# Designing a nanobody against a tetratricopeptide repeat protein

The target is a tetratricopeptide repeat protein from Bacteroidaceae.

Target sequence: MKTLFFILFCTFLTAGAIHAKDLQRPDSENYLKGVEALNEGDTEKAYEYLKAELAQNPENGYAHCYMALICNFSGDVKLAFQAVTRSLDLIPEADTEFRSFAYYTRGMLLKNYQQWELAEADFTEAIRTNPNDVENYTCRAEVLLQLHEYEAALDDLTAALKLDSKADVADLMMQLMEEAPDASMIDRVYATYNMLDKQELAN

Starting nanobody sequence: DVQLQASGGGSVQAGGSLRLSCVASQNSISDILMGWYRQVPGSQRERVALIFGNRIKYAGSVEGRFTISRDNAKNSIYLQMNNLKPEDSAVYYCRAIRSGDYWGQGTQVTVSS

Predicted starting complex, target first:
């Protein structure tokens, strides 16, 4: 519930702010009301509006993506995965920020199911389509730590901090330092931490 | 290049409290990852608590009962252990991670039922 809200709120606001005018995203009443209901945390009402939208406009890839979030919230992981995969088939290639959100969504489903390599691939596509979303880097870093890809994980944490010096990467950095294979890696983690420390001193 | 000395272990009855101390030398601990780990014979060391800057992380089994803290003036970390249980019995180690991986000598904690 709280996680669904956070994902929708942060990613939707970012995608909407950048691309709403330049792309013809759906403006049907059922779609807009479905999205509004999700933003208010009313998943039951959102489901009803988005179901009605998809009955009327079955090729609305954006509605399929939001339906995947609802299905995931309900624990219907197979349906959630099918819906977000359908959304990626339908969302125009030009709407790179919403495609990034769909890749992120599928990556999160795969991560929660411990499909580490598949999750990494989807987060990589999320980054490629929107390189400015901090959460894609922190999510990929988490998956890379599970894969014991420590150098790549640190690169992603460093990228996240370059985008937002307030990014919440401390838990992943602590894990990386605990698991680091040598002193050289530990020194690199501290260099990345100094980016945070420098920002705190500036306050 | 960090030396660690752990102390404060002992025997206590279930429900009791103990406070472990770890004194670091050679370098300030304010900017490094420090923690407490524990080990029962025949098992691997397990994380109990970590501290890094203003961030603290606990093992689920001790959350709400144990408190890690740092005193930069004394270059020390502490583990306040309340409501101790027999399963908390172990050798407790402090650890510092900097340009190397440094461990203190263990201190025995024994909790009798």
């Amino acid at each position: 519930m709280k996680t669904l809200f956070f994902i929708l709120f942060c990613t939707f606001l970012t995608a909407g702010a950048i691309h709403a005018k330049d792309l013809q995203r759906p403006d049907s009443e059922n779609y807009l009301k479905g999205v509004e209901a999700l933003n208010e945390g009313d998943t039951e009402k959102a489901y009803e509006y988005l179901k009605a939208e998809l009955a009327q406009n079955p090729e609305n890839g954006y509605a399929h993506c939001y339906m995947a979030l609802i299905c995931n919230f309900s624990g219907d992981v197979k349906l959630a995965f099918q819906a977000v995969t359908r959304s990626l088939d339908l969302i125009p290639e030009a709407d790179t920020e919403f495609r990034s959100f769909a890749y992120y969504t599928r990556g999160m489903l795969l991560k929660n199911y411990q499909q580490w390599e598949l999750a990494e691939a989807d987060f990589t596509e999320a980054i490629r389509t929107n390189p400015n979303d901090v959460e894609n880097y922190t999510c990929r870093a988490e998956v890379l730590l599970q894969l014991h890809e420590y150098e790549a994980a640190l690169d992603d944490l460093t990228a996240a901090l370059k985008l937002d010096s307030k990014a919440d990467v401390a838990d992943l950095m602590m894990q990386l330092m605990e698991e680091a294979p040598d002193a050289s890696m530990i020194d690199r983690v501290y260099a990345t931490y100094n980016m945070l420390d420098k920002q705190e001193l500036a306050n | 290049d960090v030396q660690l000395q752990a102390s404060g272990g002992g025997s206590v009855q279930a429900g009791g409290s103990l406070r472990l101390s770890c004194v670091a030398s050679q370098n300030s601990i304010s900017d490094i990852l420090m923690g407490w780990y524990r080990q029962v014979p025949g098992s691997q060391r397990e994380r109990v608590a970590l501290i890094f800057g203003n961030r603290i992380k606990y093992a689920g089994s001790v959350e709400g009962r144990f408190t890690i803290s740092r005193d930069n003036a004394k270059n020390s970390i502490y583990l306040q252990m309340n409501n101790l249980k027999p399963e908390d019995s172990a050798v407790y180690y402090c650890r510092a991670i900097r340009s190397g991986d440094y461990w203190g000598q263990g201190t025995q904690v024994t909790v009798s039922s």

All structures and binding outcomes here are computed predictions, not measurements.

## The loops facing target Tyr190 and Asp187

Round 1 changes binder Ile32 to Leu in CDR1 (numbering is sequential along each chain). The isoleucine rests against target Tyr190. When this change is modeled, the stability of the complex is essentially unaffected, so the starting design remains the running best. Leucine only grazes Tyr190, which suggests that close packing here matters little in this design.

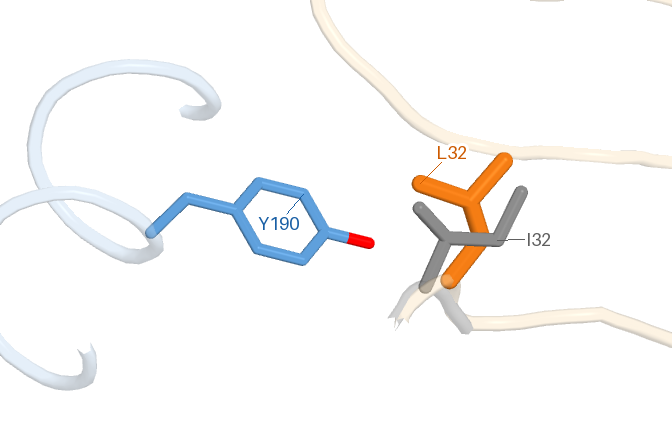
Ile32 to Leu beside target Tyr190, with the old side chain gray, the new one orange and the target's residues blue. In every panel, a dashed line is a polar contact in that particular model; some don't hold up in repeat predictions, and the text doesn't count them.

Round 2 changes binder Ser99 to His in CDR3, where the serine hydrogen-bonds to target Asp187. The predicted verdict is beneficial, and His99 joins the running best. Histidine keeps the bond, while binder Leu33 gains contact with target Glu178 and binder Arg98 with target Tyr190. The longer side chain may reach the carboxylate in a way that lets neighboring residues settle closer.

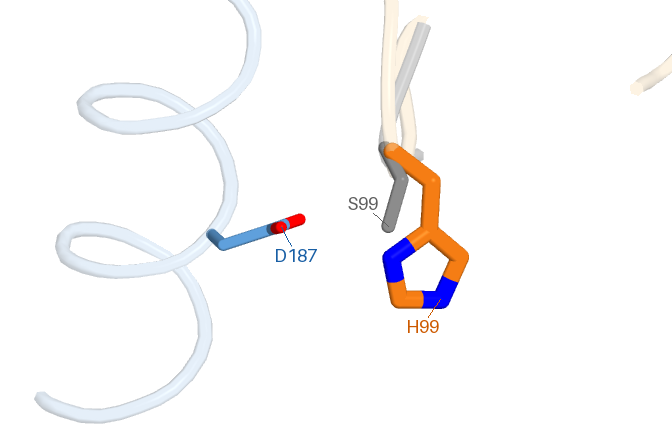
Ser99 to His, shown with target Asp187.

Round 3 combines binder Ile32 to Leu with Leu33 to Ala. Ile32 now only brushes target Tyr190, while Leu33 lies against target Met177 and Glu178 and bonds to Tyr190 through its backbone. Carrying both changes, the nanobody is predicted to bind far more weakly than the running best. Leu32 leans on Tyr190 and Ala33 keeps the backbone bond, but the side-chain contacts at 33 vanish. Binder Arg95 also loses its bond to the Glu178 backbone, and binder Arg98 leaves Tyr190. A methyl group seems too short to replace leucine in this pose.

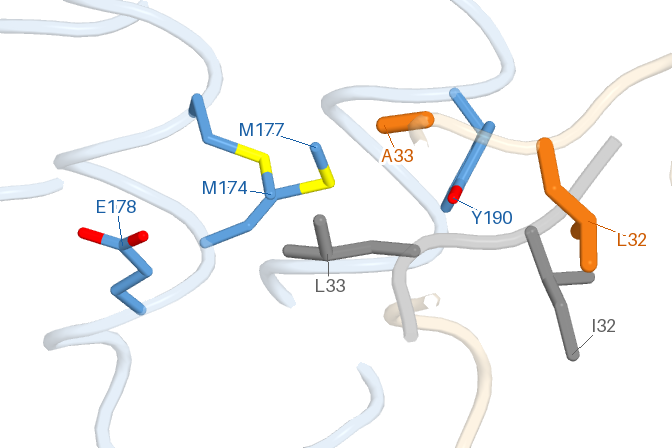
Leu33 to Ala and Ile32 to Leu, with target Met174, Met177, Glu178 and Tyr190.

Round 4 changes binder Leu33 to Ala alone, shortening the side chain that meets target Met177 and Glu178. Following this change, the modeled complex is less stable, and the change is set aside. Again only the backbone bond to target Tyr190 remains at this position, while binder Ile97 loses Glu178 and binder Arg98 loses Tyr190. Lost packing is the likely cost. The penalty is smaller than in round 3, so Leu32, neutral by itself, appears to hurt beside Ala33.

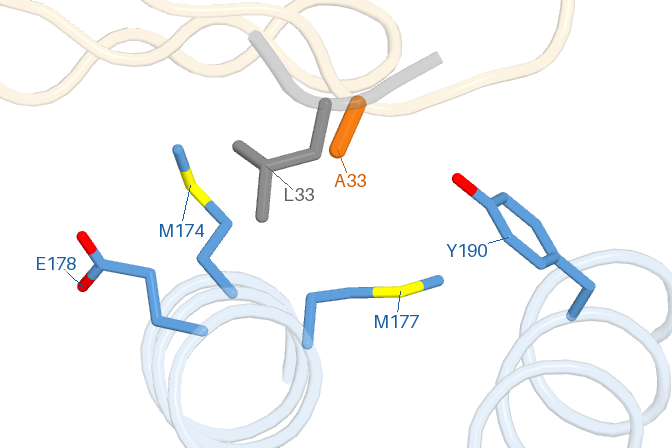
Leu33 to Ala, with target Met174, Met177, Glu178 and Tyr190.

Round 5 pairs binder Leu33 to Ala with Asp101 to Ser in CDR3. Leu33 still meets target Met177, Glu178 and Tyr190, whereas Asp101 hardly reaches target Ile186. When the pair is modeled, the complex is stabilized, and both changes enter the running best.

Ser101 makes no lasting target contact, but the nanobody shifts. Ala33 now reaches target Met174, binder Tyr37 leans on Glu178, and binder Arg47 touches Met174 and forms a salt bridge with target Asp171. Binder Leu50, Phe52 and Arg55 give up contacts with Glu178, Met174 and Asp171, respectively. Only Ser101 distinguishes this variant from round 4, so it accounts for the gain when Ala33 is present. Removing the charge may permit a pose that suits the small alanine.

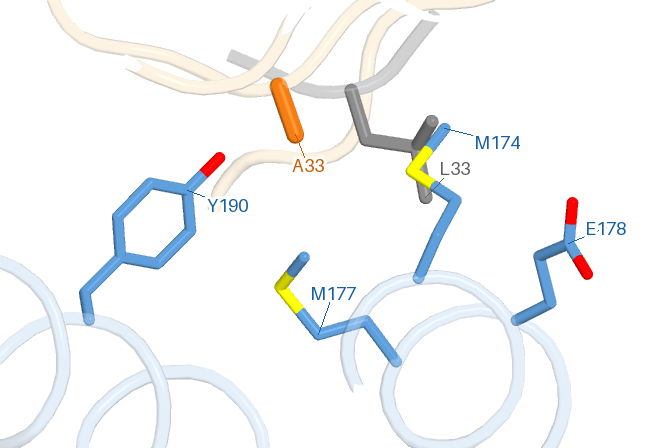
Leu33 to Ala, viewed with target Met174, Met177, Glu178 and Tyr190.

Round 6 changes binder Asp31 to Phe, at a CDR1 position that just skims target Tyr190. The computed verdict is strongly detrimental, and Asp31 stays. The variant cannot be placed reliably on the target, so there are no contacts to explain the loss.

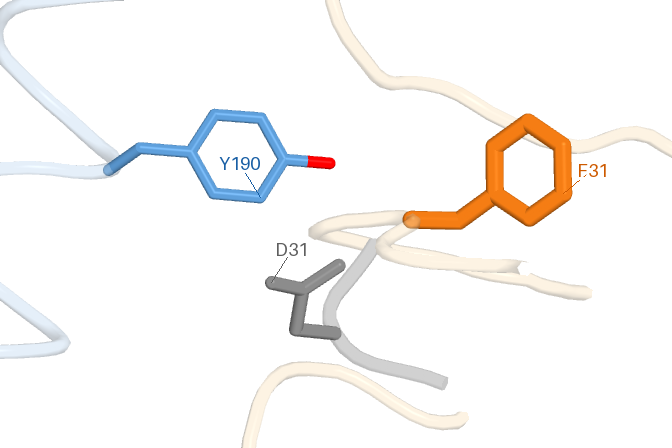
Asp31 to Phe near target Tyr190, with the variant laid onto the earlier design's pose.

Round 7 changes binder His99 to Tyr, replacing the hydrogen-bond partner of target Asp187. With tyrosine, the nanobody is expected to be a far weaker binder than the running best. No trustworthy binding arrangement emerges. Since serine and histidine both make the bond, the longer phenol side chain may simply fail to fit.

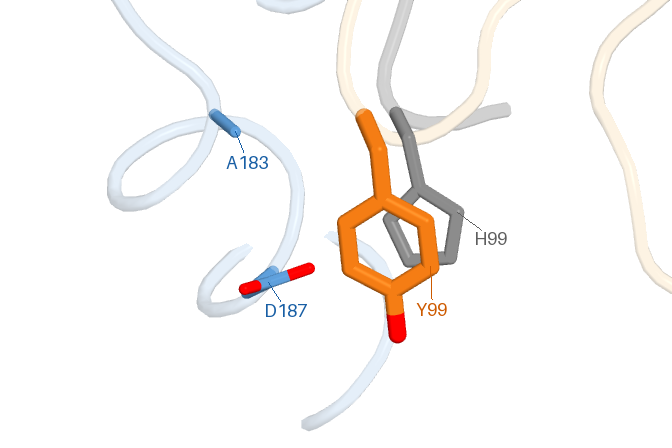
His99 to Tyr, with target Ala183 and Asp187.

## The surfaces around target Asp171 and Ile186

Round 8 changes binder Leu50 to His in CDR2. The leucine covers target Ala170, Asp171 and Met174. After the change, the complex is predicted to be about equally stable, and Leu50 is retained. Histidine still meets Asp171 and Met174, and binder Lys57 picks up Ala170. Meanwhile, binder Phe52 leaves target Met173, and binder Arg55 loses its bond to the backbone of target Ala167. The gains and losses plausibly cancel.

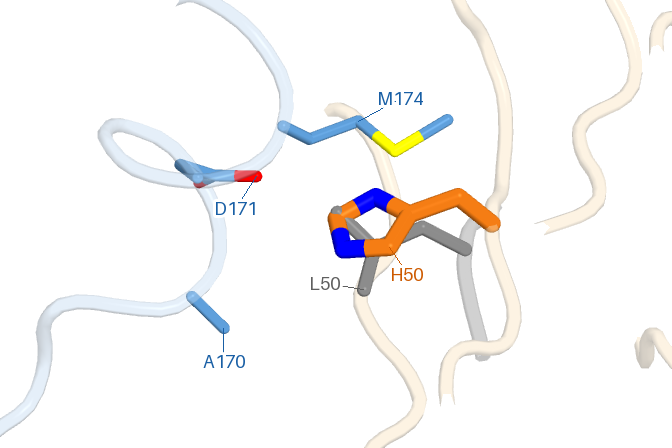
Leu50 to His, with target Ala170, Asp171 and Met174.

Round 9 changes binder Gly100 to Asn in CDR3, where the glycine makes glancing contact with target Ile186. Modeling this change gives a more stable complex, and Asn100 is carried forward. The asparagine merely brushes target Ala183. Binder Arg98 gains contact with target Tyr190, while binder Phe52 loses target Met173 and Val189. Direct contacts do little to explain the gain, but replacing a flexible glycine may steady the loop.

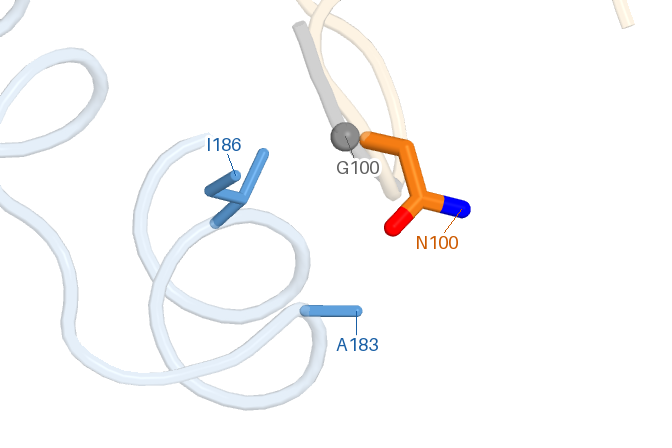
Gly100 to Asn, with target Ala183 and Ile186.

## The patch from target Met174 to Tyr193

Round 10 combines binder Gly35 to Val with Phe52 to Tyr. Gly35 scarcely touches target Met174. Phe52, in CDR2, nestles among target Met177, Tyr190 and Tyr193, with a backbone hydrogen bond to Tyr193. The prediction is strongly detrimental, and neither change is kept. Val35 reaches Met174, but binder Ala33 loses it. Tyr52 stays against both tyrosines and bonds to target Asn194, giving up Met177 and the backbone bond. Either valine's bulk or the new hydroxyl could be disturbing the hydrophobic fit.

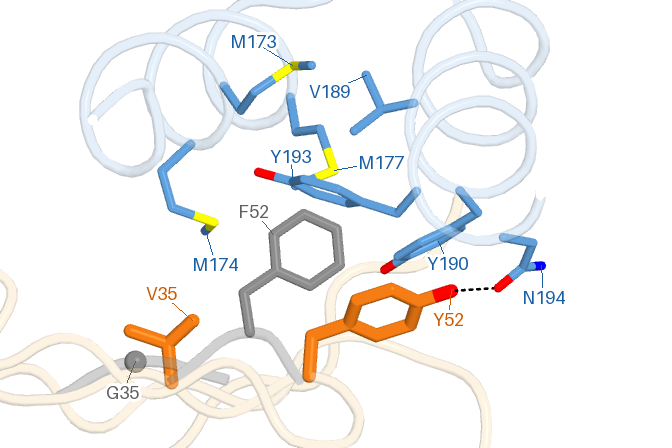
Phe52 to Tyr and Gly35 to Val, with target residues including Met174, Met177, Tyr190, Tyr193 and Asn194.

Round 11 changes binder Asp31 to Tyr, at the fringe of target Tyr190. Carrying this change, the nanobody is predicted to bind far more weakly than the running best. Tyrosine only grazes target Tyr190 and Leu201, and the pose shifts. Binder Ala33 loses target Met174, and binder Arg47 loses its salt bridge and hydrogen bond to target Asp171. Together with round 6, this suggests that position 31 needs either aspartate's small size or its charge.

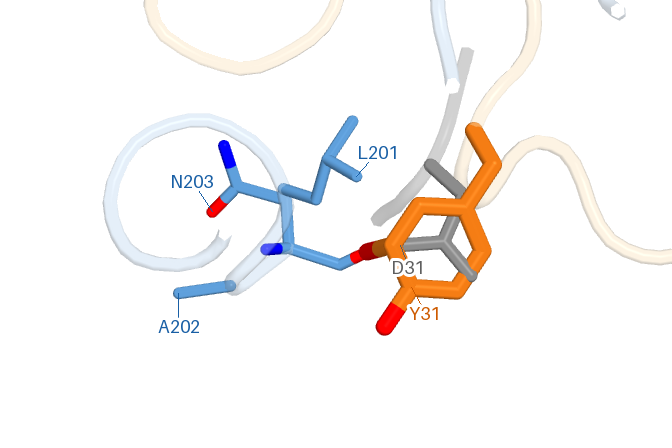
Asp31 to Tyr, with target Leu201, Ala202 and Asn203.

Round 12 changes binder Gly53 to Lys in CDR2, where the glycine lightly touches target Tyr193. Following this change, the modeled complex is far less stable, so Gly53 stays. Lysine forms a salt bridge with target Asp197, but the nanobody moves, again parting binder Ala33 from target Met174 and binder Arg47 from target Asp171. A new charge pair at the edge apparently cannot repay those losses.

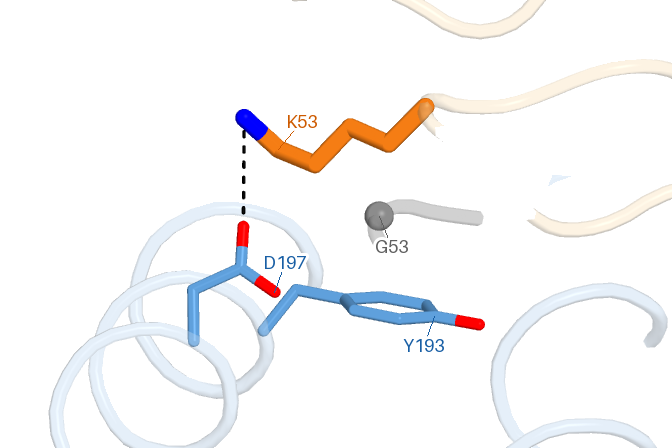
Gly53 to Lys, with target Tyr193 and Asp197.

Round 13 combines binder Leu50 to Ala with Phe52 to Trp. Leu50 sits on target Ala170, Asp171 and Met174, and Phe52 on target Met177, Tyr190 and Tyr193. When the pair is modeled, the complex is greatly destabilized, and both changes are dropped. Tryptophan keeps the old ring's contacts and adds target Met173, Met174 and Val189. Ala50, however, retains only Met174, and binder Arg47 lets go of Asp171 and Met174. Wider coverage at one site seems not to offset the loss next door, though either change could be responsible.

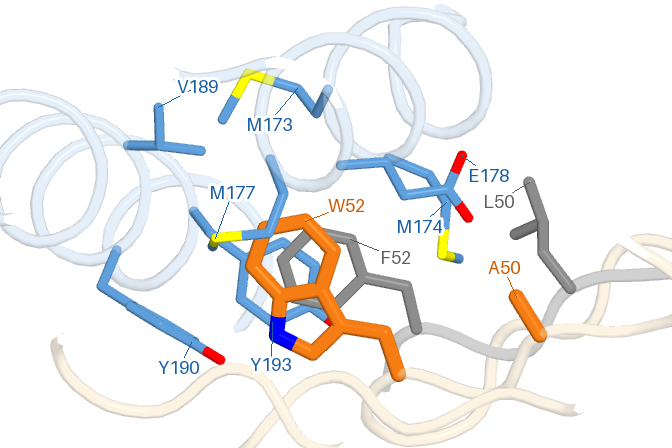
Phe52 to Trp and Leu50 to Ala, with target residues including Met173, Met174, Met177, Val189, Tyr190 and Tyr193.

Round 14 combines binder Ala33 to Phe with Leu50 to His. Ala33 touches target Met174 and bonds through its backbone to target Tyr190, while Leu50 spans target Ala170, Asp171 and Met174. The computed verdict is strongly detrimental, leaving the running best unchanged. Phe33 spreads over target Met174, Met177, Tyr190 and Tyr193, but binder Phe52 loses Met177 and its backbone bond to Tyr193. His50 hardly reaches Ala170. Because His50 alone is neutral in round 8, crowding by the new ring is a plausible cause, although Phe33 is not tested separately.

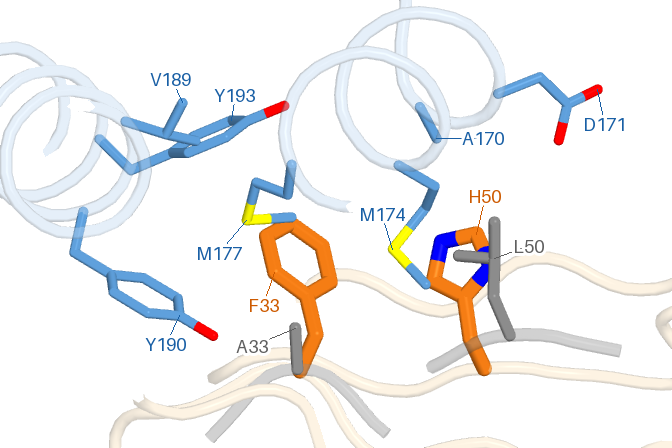
Ala33 to Phe and Leu50 to His, with target residues including Ala170, Asp171, Met174, Met177, Tyr190 and Tyr193.

Round 15 changes binder Ile97 to Arg in CDR3. The isoleucine lies among target Met174, Met177, Glu178 and Ile186, and its backbone bonds to target Tyr190. With arginine, predicted binding is far weaker than for the running best. Arg97 keeps that bond and adds another to the Met177 backbone, but the packing disappears, and binder Tyr37 loses its hold on Glu178. This largely nonpolar site probably suits a compact hydrophobic group better than a long, charged one.

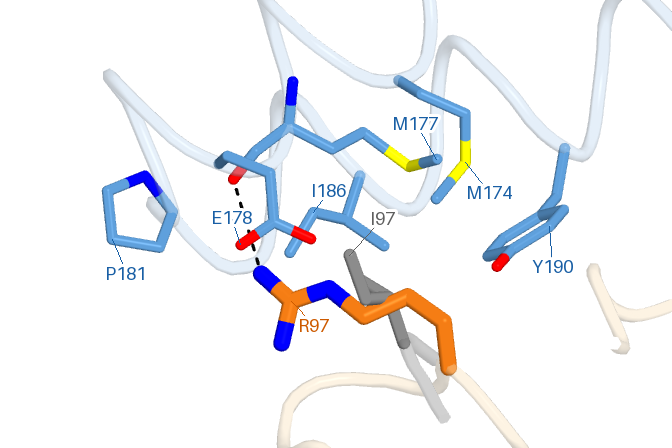
Ile97 to Arg, with target Met174, Met177, Glu178, Pro181, Ile186 and Tyr190.

Round 16 combines binder Phe52 to Asp with Arg98 to Asn. Both old side chains lean on target Tyr190, and Phe52 also meets target Met177 and Tyr193. Following these changes, the predicted complex is less stable, and neither is kept. Asp52 only skims the ring's former partners, and Asn98 makes slight contact with target Ile186 and Tyr190. Short polar groups likely cover this surface poorly, but the cost cannot be divided between them.

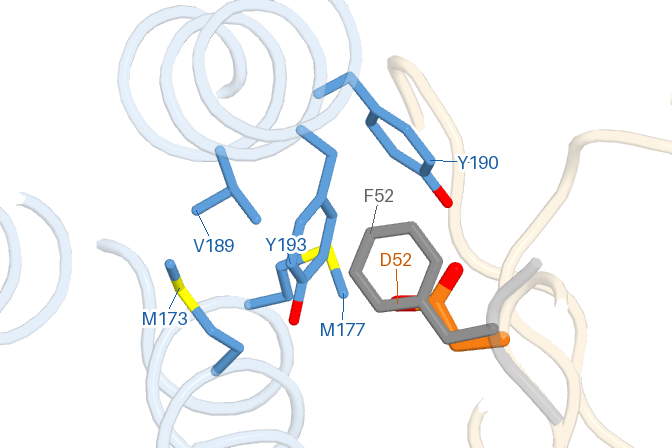
Phe52 to Asp, with target Met173, Met177, Val189, Tyr190 and Tyr193.

Round 17 combines binder Phe52 to Pro with Asn54 to Lys. Phe52 contacts target Met177, Tyr190 and Tyr193, whereas Asn54 has no consistent target partner. When the pair is modeled, the complex is greatly destabilized, and the running best stands. The nanobody's placement is too uncertain to assign contacts. Proline removes the aromatic ring and the backbone NH and may distort CDR2, but the lysine could also contribute.

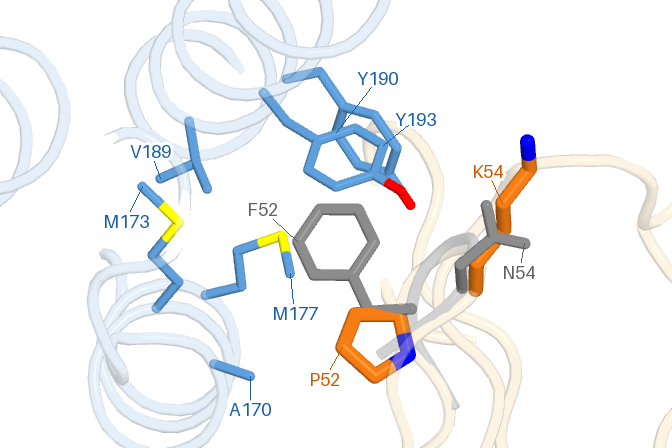
Phe52 to Pro and Asn54 to Lys, laid onto the earlier design's pose near target residues including Met177, Tyr190 and Tyr193.

## The whole interface

The best design overall carries Leu33 to Ala, Ser99 to His, Gly100 to Asn and Asp101 to Ser, and is predicted to bind far better than the starting nanobody.

Final sequence: DVQLQASGGGSVQAGGSLRLSCVASQNSISDIAMGWYRQVPGSQRERVALIFGNRIKYAGSVEGRFTISRDNAKNSIYLQMNNLKPEDSAVYYCRAIRHNSYWGQGTQVTVSS

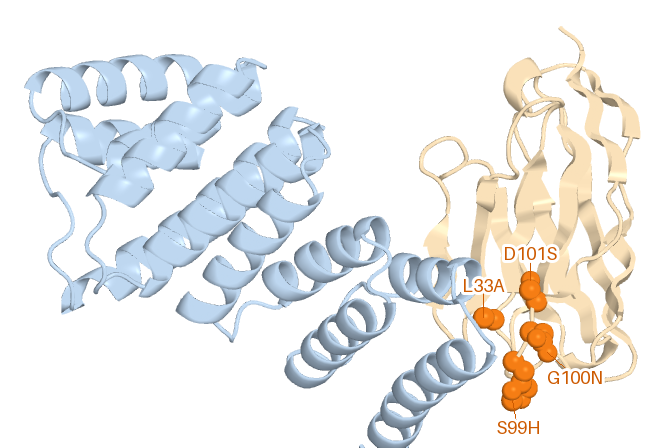
The final complex, with the target pale blue, the binder pale orange and the side chains that differ from the start as orange spheres.

The predictions favor hydrophobic cover for target Met174, Met177, Tyr190 and Tyr193, supplied by a branched nonpolar side chain at binder position 97 and phenylalanine at 52. Every variant replacing Phe52 fares worse, though each carries a second change. Binder position 50 accepts leucine or, beside Ala33, histidine. Around this center, the modeled binder meets target acids with polar and basic groups: Tyr37, Arg47 and Arg95 engage Glu178, Arg47 also reaches Asp171, and Lys57 pairs with Asp168.

In the binder's CDR3, the predictions favor histidine at 99 facing target Asp187, asparagine at 100 and serine at 101. Alanine at binder position 33 is favored only alongside that serine. They disfavor aromatic rings at 31, tyrosine at 99, lysine at 53 and arginine at 97. They also caution against added bulk at 33, 35 or 52, where new contacts come with the loss of existing ones.